Researcher: The target is an MTH938/NDUFAF3 family protein from Caulobacteraceae.

Target sequence: MLILQDEARPWPVRSLAELTPEQFAEVIGLGAREVEFVLLGVGQVNAQPPRAVREALARAGIGLEFMDTPTAARTYNLLTAEGRRLAAALIAI

Starting minibinder: SLREQAIDRIIEVLRERGEPPSDKLYDYVIFVKVFSQFGLDPTLDDLDEIREELIRRGVAKPQ

Backbone model:
């Protein structure tokens, strides 16, 4: 699931291993002025996302923090007042 | 205490990533992530208090 600007959208990413920069095209297209940070839920167990993904967001000036999906969802909900600045990209568990 | 250990870890993380100016949103994301690693569930008031203390210690910057 991808949450942008307080709206949930389909995000057909099923595992961390298949994650690519192309799957962040909508986020990158909005740009760093609209989306300052991405919370990436990587699945049930925390694991580092591919380097190419980390680098693509960095080139766009967009922050990235990764964590297990339950933690990412809880973090997003806690910081909801930052909803326009914060995106959530959640791989289902 | 686990809270003290989590705060020590936050300080390490922020110093390792200190190249950009501190941003409140970035700080809060890091605080929640680290607290979760220690099994702690901070409130927004907790995040505010922690950030104010880290500003006093020179680890975080006012924004």

Modeller: The structures and the effects of each mutation are inferred from predictions, not measured.

Researcher: Briefly, what do the binder mutations Asp23Tyr and Val29Trp do to binding?

Modeller: They are predicted to impair it severely, so the starting design remains the baseline. Val29, in the binder's second helix, rests against target Phe37, Leu39 and Glu65, while the binder's loop residue Asp23 lies near the like charge of target Glu36. The variant cannot be placed reliably on the target. Tryptophan may be too bulky for the valine's site, but its effect cannot be separated from that of Asp23Tyr.

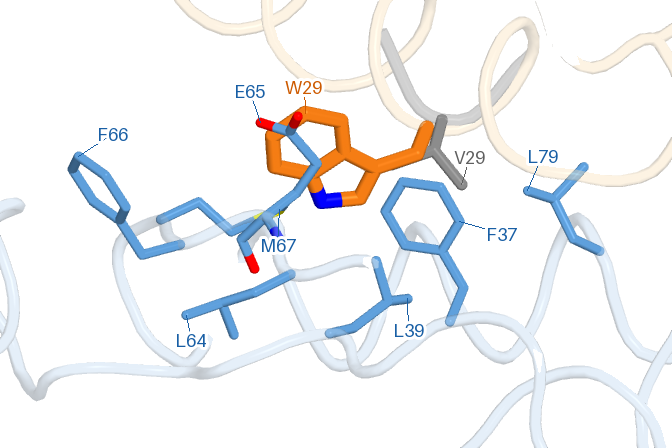
Val29Trp laid onto the earlier pose near target Phe37, Leu39 and Glu65, with the old side chain gray, the new one orange and target residues blue. These views use one predicted model apiece and draw its polar contacts as dashes; the text follows the consensus of the predictions, so the two can differ.

Researcher: Is Phe35Leu with Ser36Leu favourable or unfavourable for binding?

Modeller: Favourable, by prediction, and the pair enters the baseline. Both lie in the second helix. Binder Ser36 hydrogen-bonds to target Arg74, whereas leucine lies against both Thr71 and Arg74. Covering the nonpolar parts of those side chains may be worth more than the hydrogen bond. Binder position 35 has no consistent target contact before or after, though it could contribute indirectly.

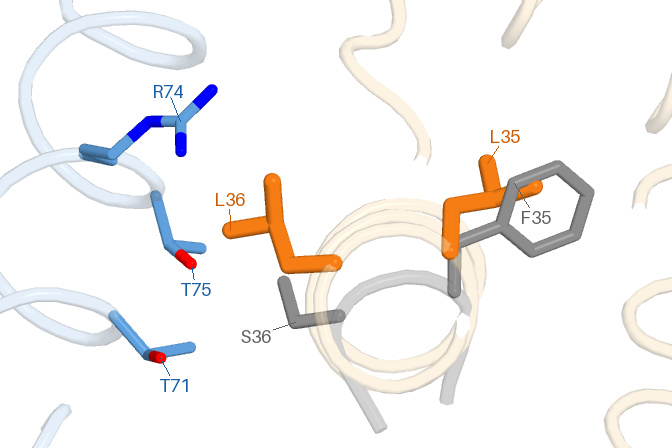
Ser36Leu and Phe35Leu, with target Thr71, Arg74 and Thr75.

Researcher: Does Leu25Ile with Tyr28Ile strengthen binding to the target?

Modeller: No, predicted binding gets much weaker, and the baseline stands. Early in the binder's second helix, Leu25 touches target Glu82 and Leu86, and Tyr28 touches target Leu79. The variant has no dependable bound arrangement from which to read new contacts. Isoleucine branches close to the backbone, so two of them may fit this stretch of helix poorly.

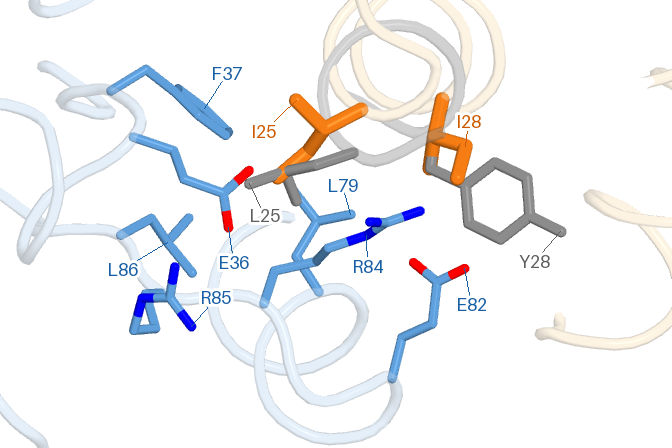
Leu25Ile and Tyr28Ile, with target residues including Leu79, Glu82 and Leu86.

Researcher: Give me a call on Glu19Val with Gln37Leu: keep, cut, or indifferent?

Modeller: Indifferent; predicted binding is about flat, so the baseline is unchanged. Binder position 19 is in a loop and position 37 is in the second helix. Neither holds a contact with the target in either form, which may explain why making them hydrophobic achieves little here.

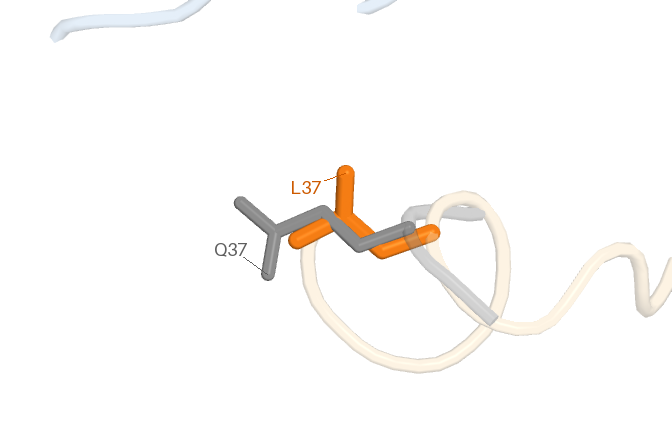
Gln37Leu, with no target residue near enough to draw.

Researcher: Is complex formation favoured or disfavoured by Glu19Gln with Tyr26Phe?

Modeller: Neither; it is predicted to be largely unaffected, and the pair is not carried forward. Binder position 19 still has no lasting target partner. At position 26, in the second helix, either ring lies against target Phe37, suggesting that the tyrosine hydroxyl is dispensable in this baseline.

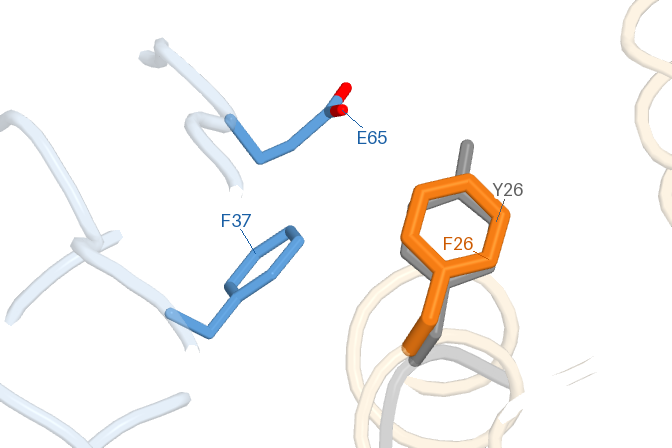
Tyr26Phe, with target Phe37 and Glu65.

Researcher: Rate Asp27His with Tyr28Glu: helps, hurts, or neutral?

Modeller: It helps in the prediction, and both second-helix mutations join the baseline. Binder position 27 makes no consistent target contact as either residue. Binder Glu28 keeps the tyrosine's contact with target Leu79 but brings a negative charge near target Glu82. That would ordinarily be a cost, so the contacts do not explain the gain.

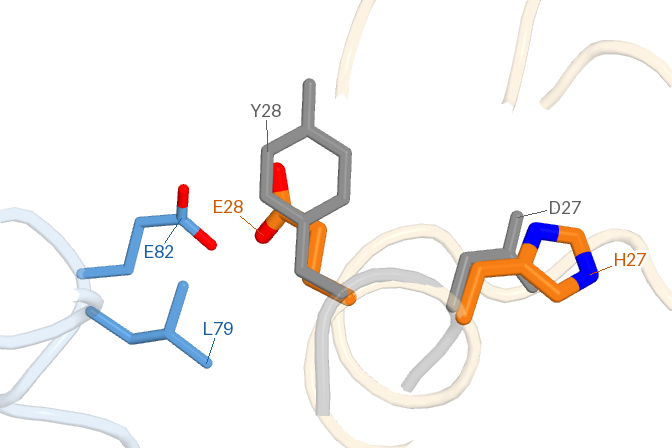
Tyr28Glu and Asp27His, with target Leu79 and Glu82.

Researcher: In brief, how do Gln5Glu and Glu19Val affect binding?

Modeller: They greatly improve predicted binding, making this the new baseline. Neither position 5, in the first helix, nor loop position 19 engages the target steadily, before or after. Elsewhere, binder Arg17 gains packing against target Glu65 and Phe66, binder Leu25 reaches target Phe37, and binder Asp23 is no longer close to target Glu36. The binder may be seating itself better. Glu19Val also appears in an earlier neutral trial, but with a different partner and baseline, so neither mutation can take sole credit.

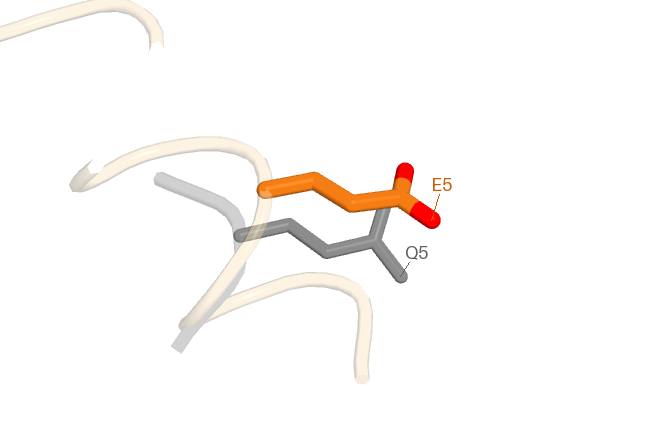
Gln5Glu, with no target residue within drawing distance.

Researcher: Would you call Glu28Tyr with Leu36Ser favourable or unfavourable?

Modeller: Strongly unfavourable for modelled binding, so the baseline keeps Glu28 and Leu36. Binder Tyr28 still touches target Leu79 and removes the like-charge pairing, while binder Ser36 trades packing against target Thr71 and Arg74 for a hydrogen bond to Arg74. Binder Arg17 also loses target Phe66, and binder Leu25 loses target Leu86. This suggests that at least one of the two replaced residues matters.

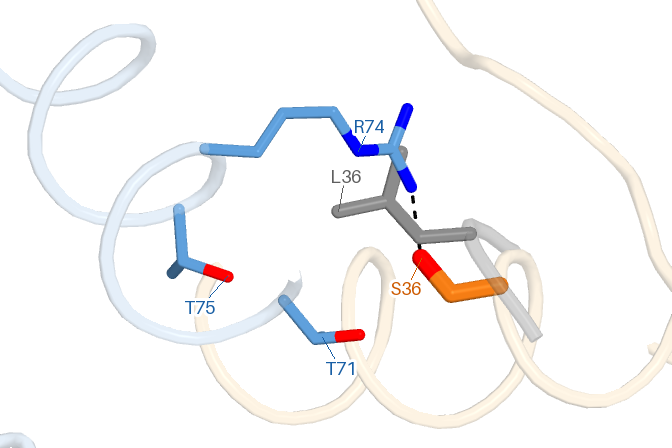
Leu36Ser, with target Thr71, Arg74 and Thr75.

Researcher: Do Pro42Met and Leu44Glu make the binder hold the target more tightly?

Modeller: No, binding is expected to be far weaker, and neither is kept. In the binder's loop, Met42 packs against target Leu78, which proline only grazes. In the third helix, however, Glu44 gives up the leucine's contacts with target Leu78 and Glu82. Binder Asp41 loses its salt bridge to target Arg74, and binder Glu28 exchanges target Leu79 for a salt bridge to Arg84. Although binder Leu36 now reaches Leu78 too, the added packing probably cannot offset swapping a hydrophobic contact for a charge.

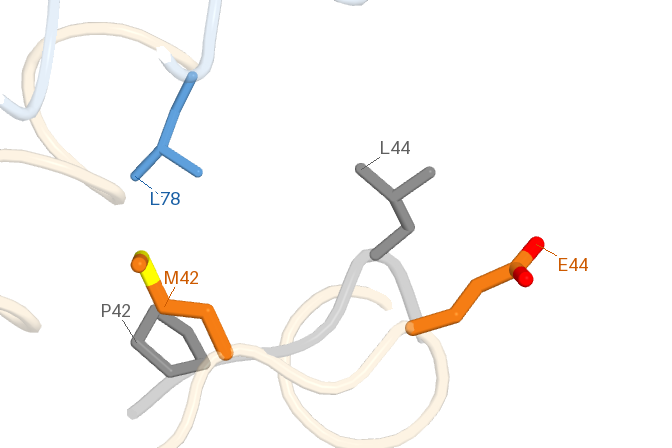
Leu44Glu and Pro42Met near target Leu78, with the old binder laid onto the new pose.

Researcher: Keep, cut, or indifferent for Leu36Phe with Pro42Ala?

Modeller: Cut; computed binding worsens. Binder Phe36 meets the same target residues as leucine, Thr71 and Arg74, and binder Ala42, like proline, only brushes target Leu78. Binder Glu28 gains a salt bridge to target Arg84, while binder Asp41 loses its bridge to target Arg74. The larger ring might disturb that arginine, or losing proline might loosen the loop.

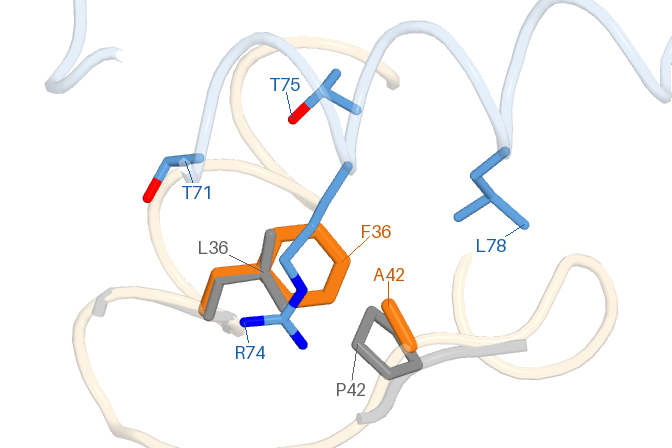
Leu36Phe and Pro42Ala, with target Thr71, Arg74, Thr75 and Leu78.

Researcher: Do Pro21Ile and Glu28Tyr favour or disfavour the complex?

Modeller: They heavily disfavour it in the prediction, so the baseline holds. The binder's loop position 21 has no regular target contact either way. Binder Tyr28 retains target Leu79 without placing a charge beside Glu82, yet binder Arg17 loses its packing against target Glu65 and Phe66. Both trials restoring this tyrosine fare badly, which hints that glutamate is preferable, though each includes another mutation.

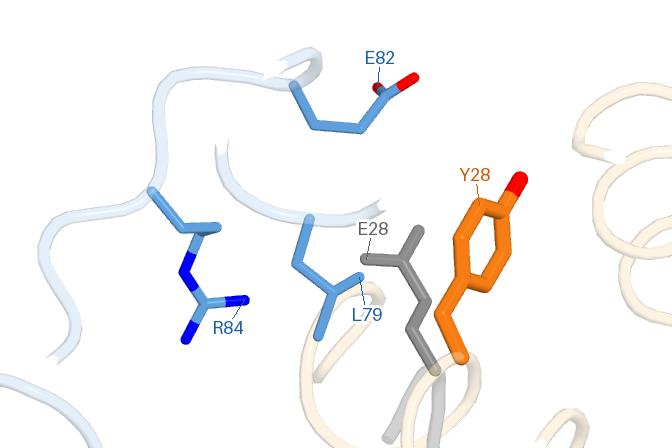
Glu28Tyr, with target Leu79, Glu82 and Arg84.

Researcher: How do you rate Leu25Tyr with Leu47Tyr: helpful, harmful, or neutral?

Modeller: Harmful to predicted binding, and both are dropped. Binder Tyr25 keeps the leucine's current target neighbours, Glu36, Phe37, Arg84 and Leu86. In the third helix, Tyr47 loses the leucine's faint contact with target Leu78 and Leu79. Binder Val29 parts from target Leu39, binder Lys33 loses its hydrogen bond to the backbone of target Phe66, and binder Asp41 loses its salt bridge. The larger rings may shift the binder, at a cost that new contacts from its Glu28 and Pro42 do not repay.

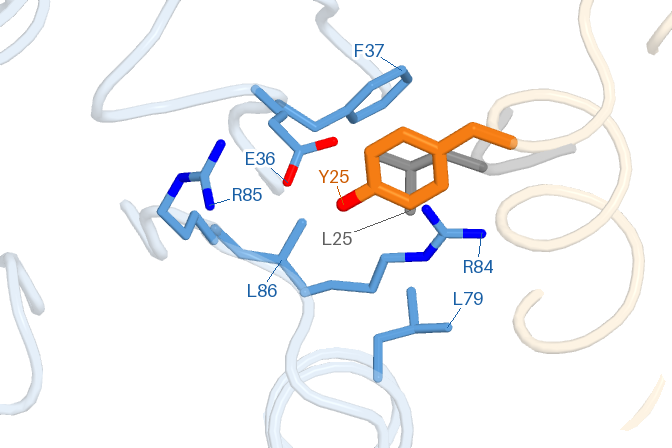
Leu25Tyr, with target residues including Glu36, Phe37, Arg84 and Leu86.

Researcher: Briefly, Leu25Ile with Lys33Gln, and binding?

Modeller: The pair is predicted to impair it, leaving the baseline as it is. Binder Ile25 touches the same residues as leucine. In the second helix, Gln33 preserves the hydrogen bond to the backbone of target Phe66 but loses the lysine's salt bridge to target Glu65 and its packing against Met67. Binder Arg17 also loses target Phe66, and binder Lys24 approaches the like charge of target Arg84. Removing the positive charge beside Glu65 is a plausible cause, but it is not isolated.

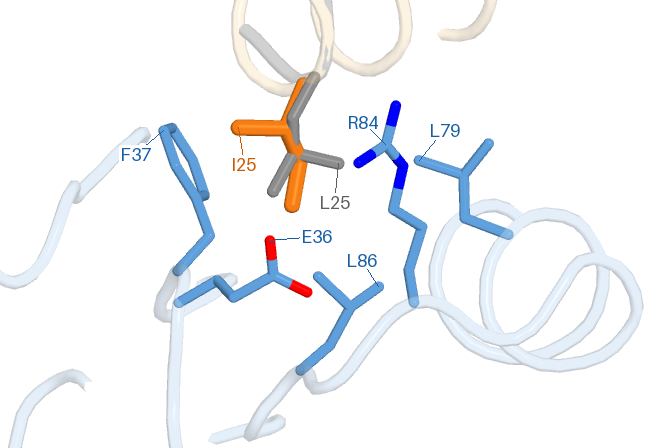
Leu25Ile, with target Glu36, Phe37, Leu79, Arg84 and Leu86.

Researcher: State whether Tyr26Met with Val32Met is favourable or unfavourable.

Modeller: Very unfavourable, as modelled, so neither is adopted. In this baseline, binder Tyr26 lies against target Phe37 and Glu65 and hydrogen-bonds to Glu65 and the Leu64 backbone. Methionine keeps only Phe37. Further along the second helix, Met32 adds target Arg74 to the valine's contacts with Thr75 and Leu78. Binder Arg17 loses its packing against target Glu65 and Phe66. Lost tyrosine contacts, crowding at position 32, or both could be responsible.

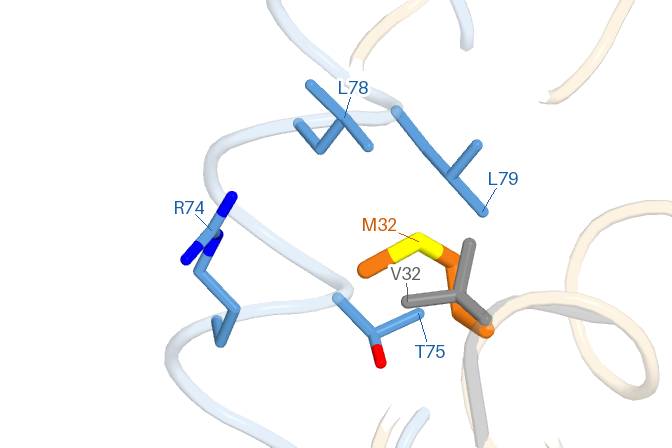
Val32Met, with target Arg74, Thr75, Leu78 and Leu79.

Researcher: Is binding strengthened by Leu25Ile with Pro42Leu?

Modeller: No, it is predicted to weaken, and the baseline stays. Binder Ile25 retains the same neighbours, and binder Leu42 skims target Leu78 as proline does. Around target Arg84, binder Glu28 gains a salt bridge but binder Lys24 brings a like charge close. Binder Asp41 loses its bridge to target Arg74, as with the other Pro42 replacements, so proline may help position that loop.

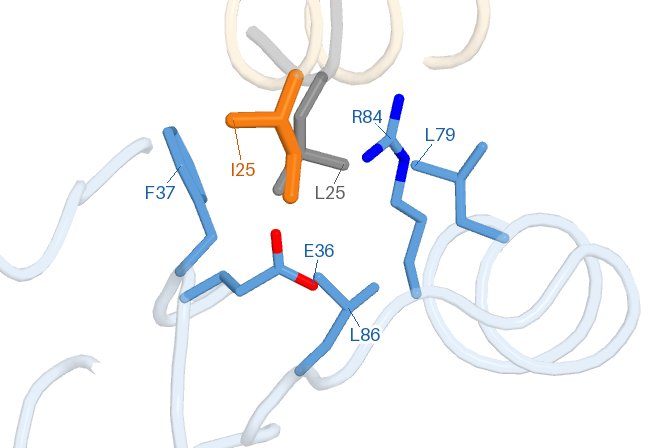
Leu25Ile among target Glu36, Phe37, Leu79, Arg84 and Leu86.

Researcher: What is your call on Glu28Asp with Val29Met: keep, cut, or indifferent?

Modeller: Cut; predicted binding worsens sharply. Binder Asp28 stays against target Leu79 and near Glu82, adding a salt bridge to Arg84. Binder Met29 keeps target Phe37 and Leu39 but exchanges Glu65 for Leu79. Binder Arg17 and Tyr26 both lose packing against target Glu65, and Arg17 also loses target Phe66. As with tryptophan, a larger residue at position 29 may disrupt the fit, though neither appears alone.

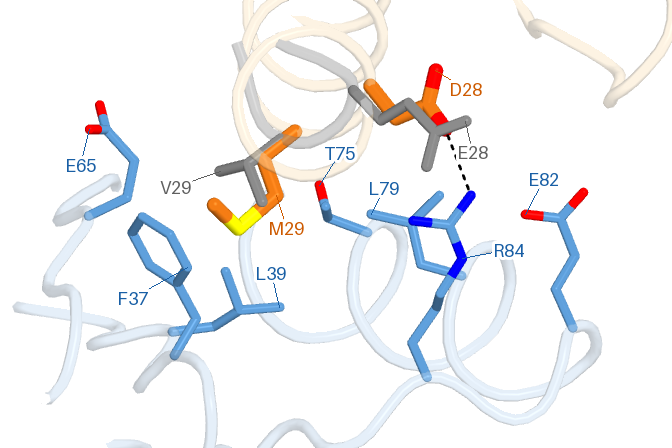
Val29Met and Glu28Asp, with target residues including Phe37, Leu39, Glu65, Leu79 and Arg84.

Researcher: Which design is best overall?

Modeller: The baseline carrying Gln5Glu, Glu19Val, Asp27His, Tyr28Glu, Phe35Leu and Ser36Leu. It is predicted to bind far better than the start, with a confidently modelled interface.

Final sequence: SLREEAIDRIIEVLRERGVPPSDKLYHEVIFVKVLLQFGLDPTLDDLDEIREELIRRGVAKPQ

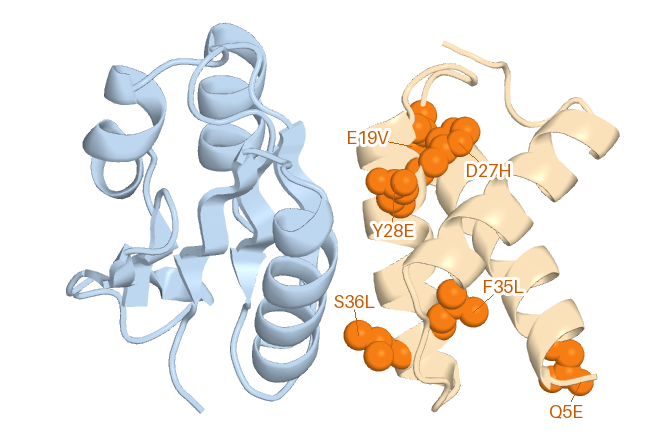
The whole final complex, with the target pale blue, the binder pale orange and side chains that differ from the start as orange spheres.

Researcher: What does this target want from a binder?

Modeller: The predictions favour an interface carried mainly by the second helix, with modestly sized hydrophobic side chains. Binder Leu25 and Val29 cover the region around target Phe37, Leu39 and Leu86. Binder Val32 and Leu36, joined by Leu44 from the third helix, cover target Thr71, Arg74, Thr75 and Leu78.

They also favour surrounding target Glu65 with positive charges at binder positions 17 and 33 and an aromatic ring at 26, where tyrosine adds hydrogen bonds. Binder Asp41 pairs with target Arg74, and the best design has glutamate at 28, for reasons the contacts leave unclear.

The predictions argue against enlarging binder positions 29, 32 or 36, putting isoleucine or tyrosine at 25, neutralising 33, replacing Pro42, or placing an acid at 44. A salt bridge to target Arg84 is no sign of progress, since it appears only in poorer variants. Positions outside the interface deserve attention too. Because all the mutations come in pairs, each single-position preference remains an inference.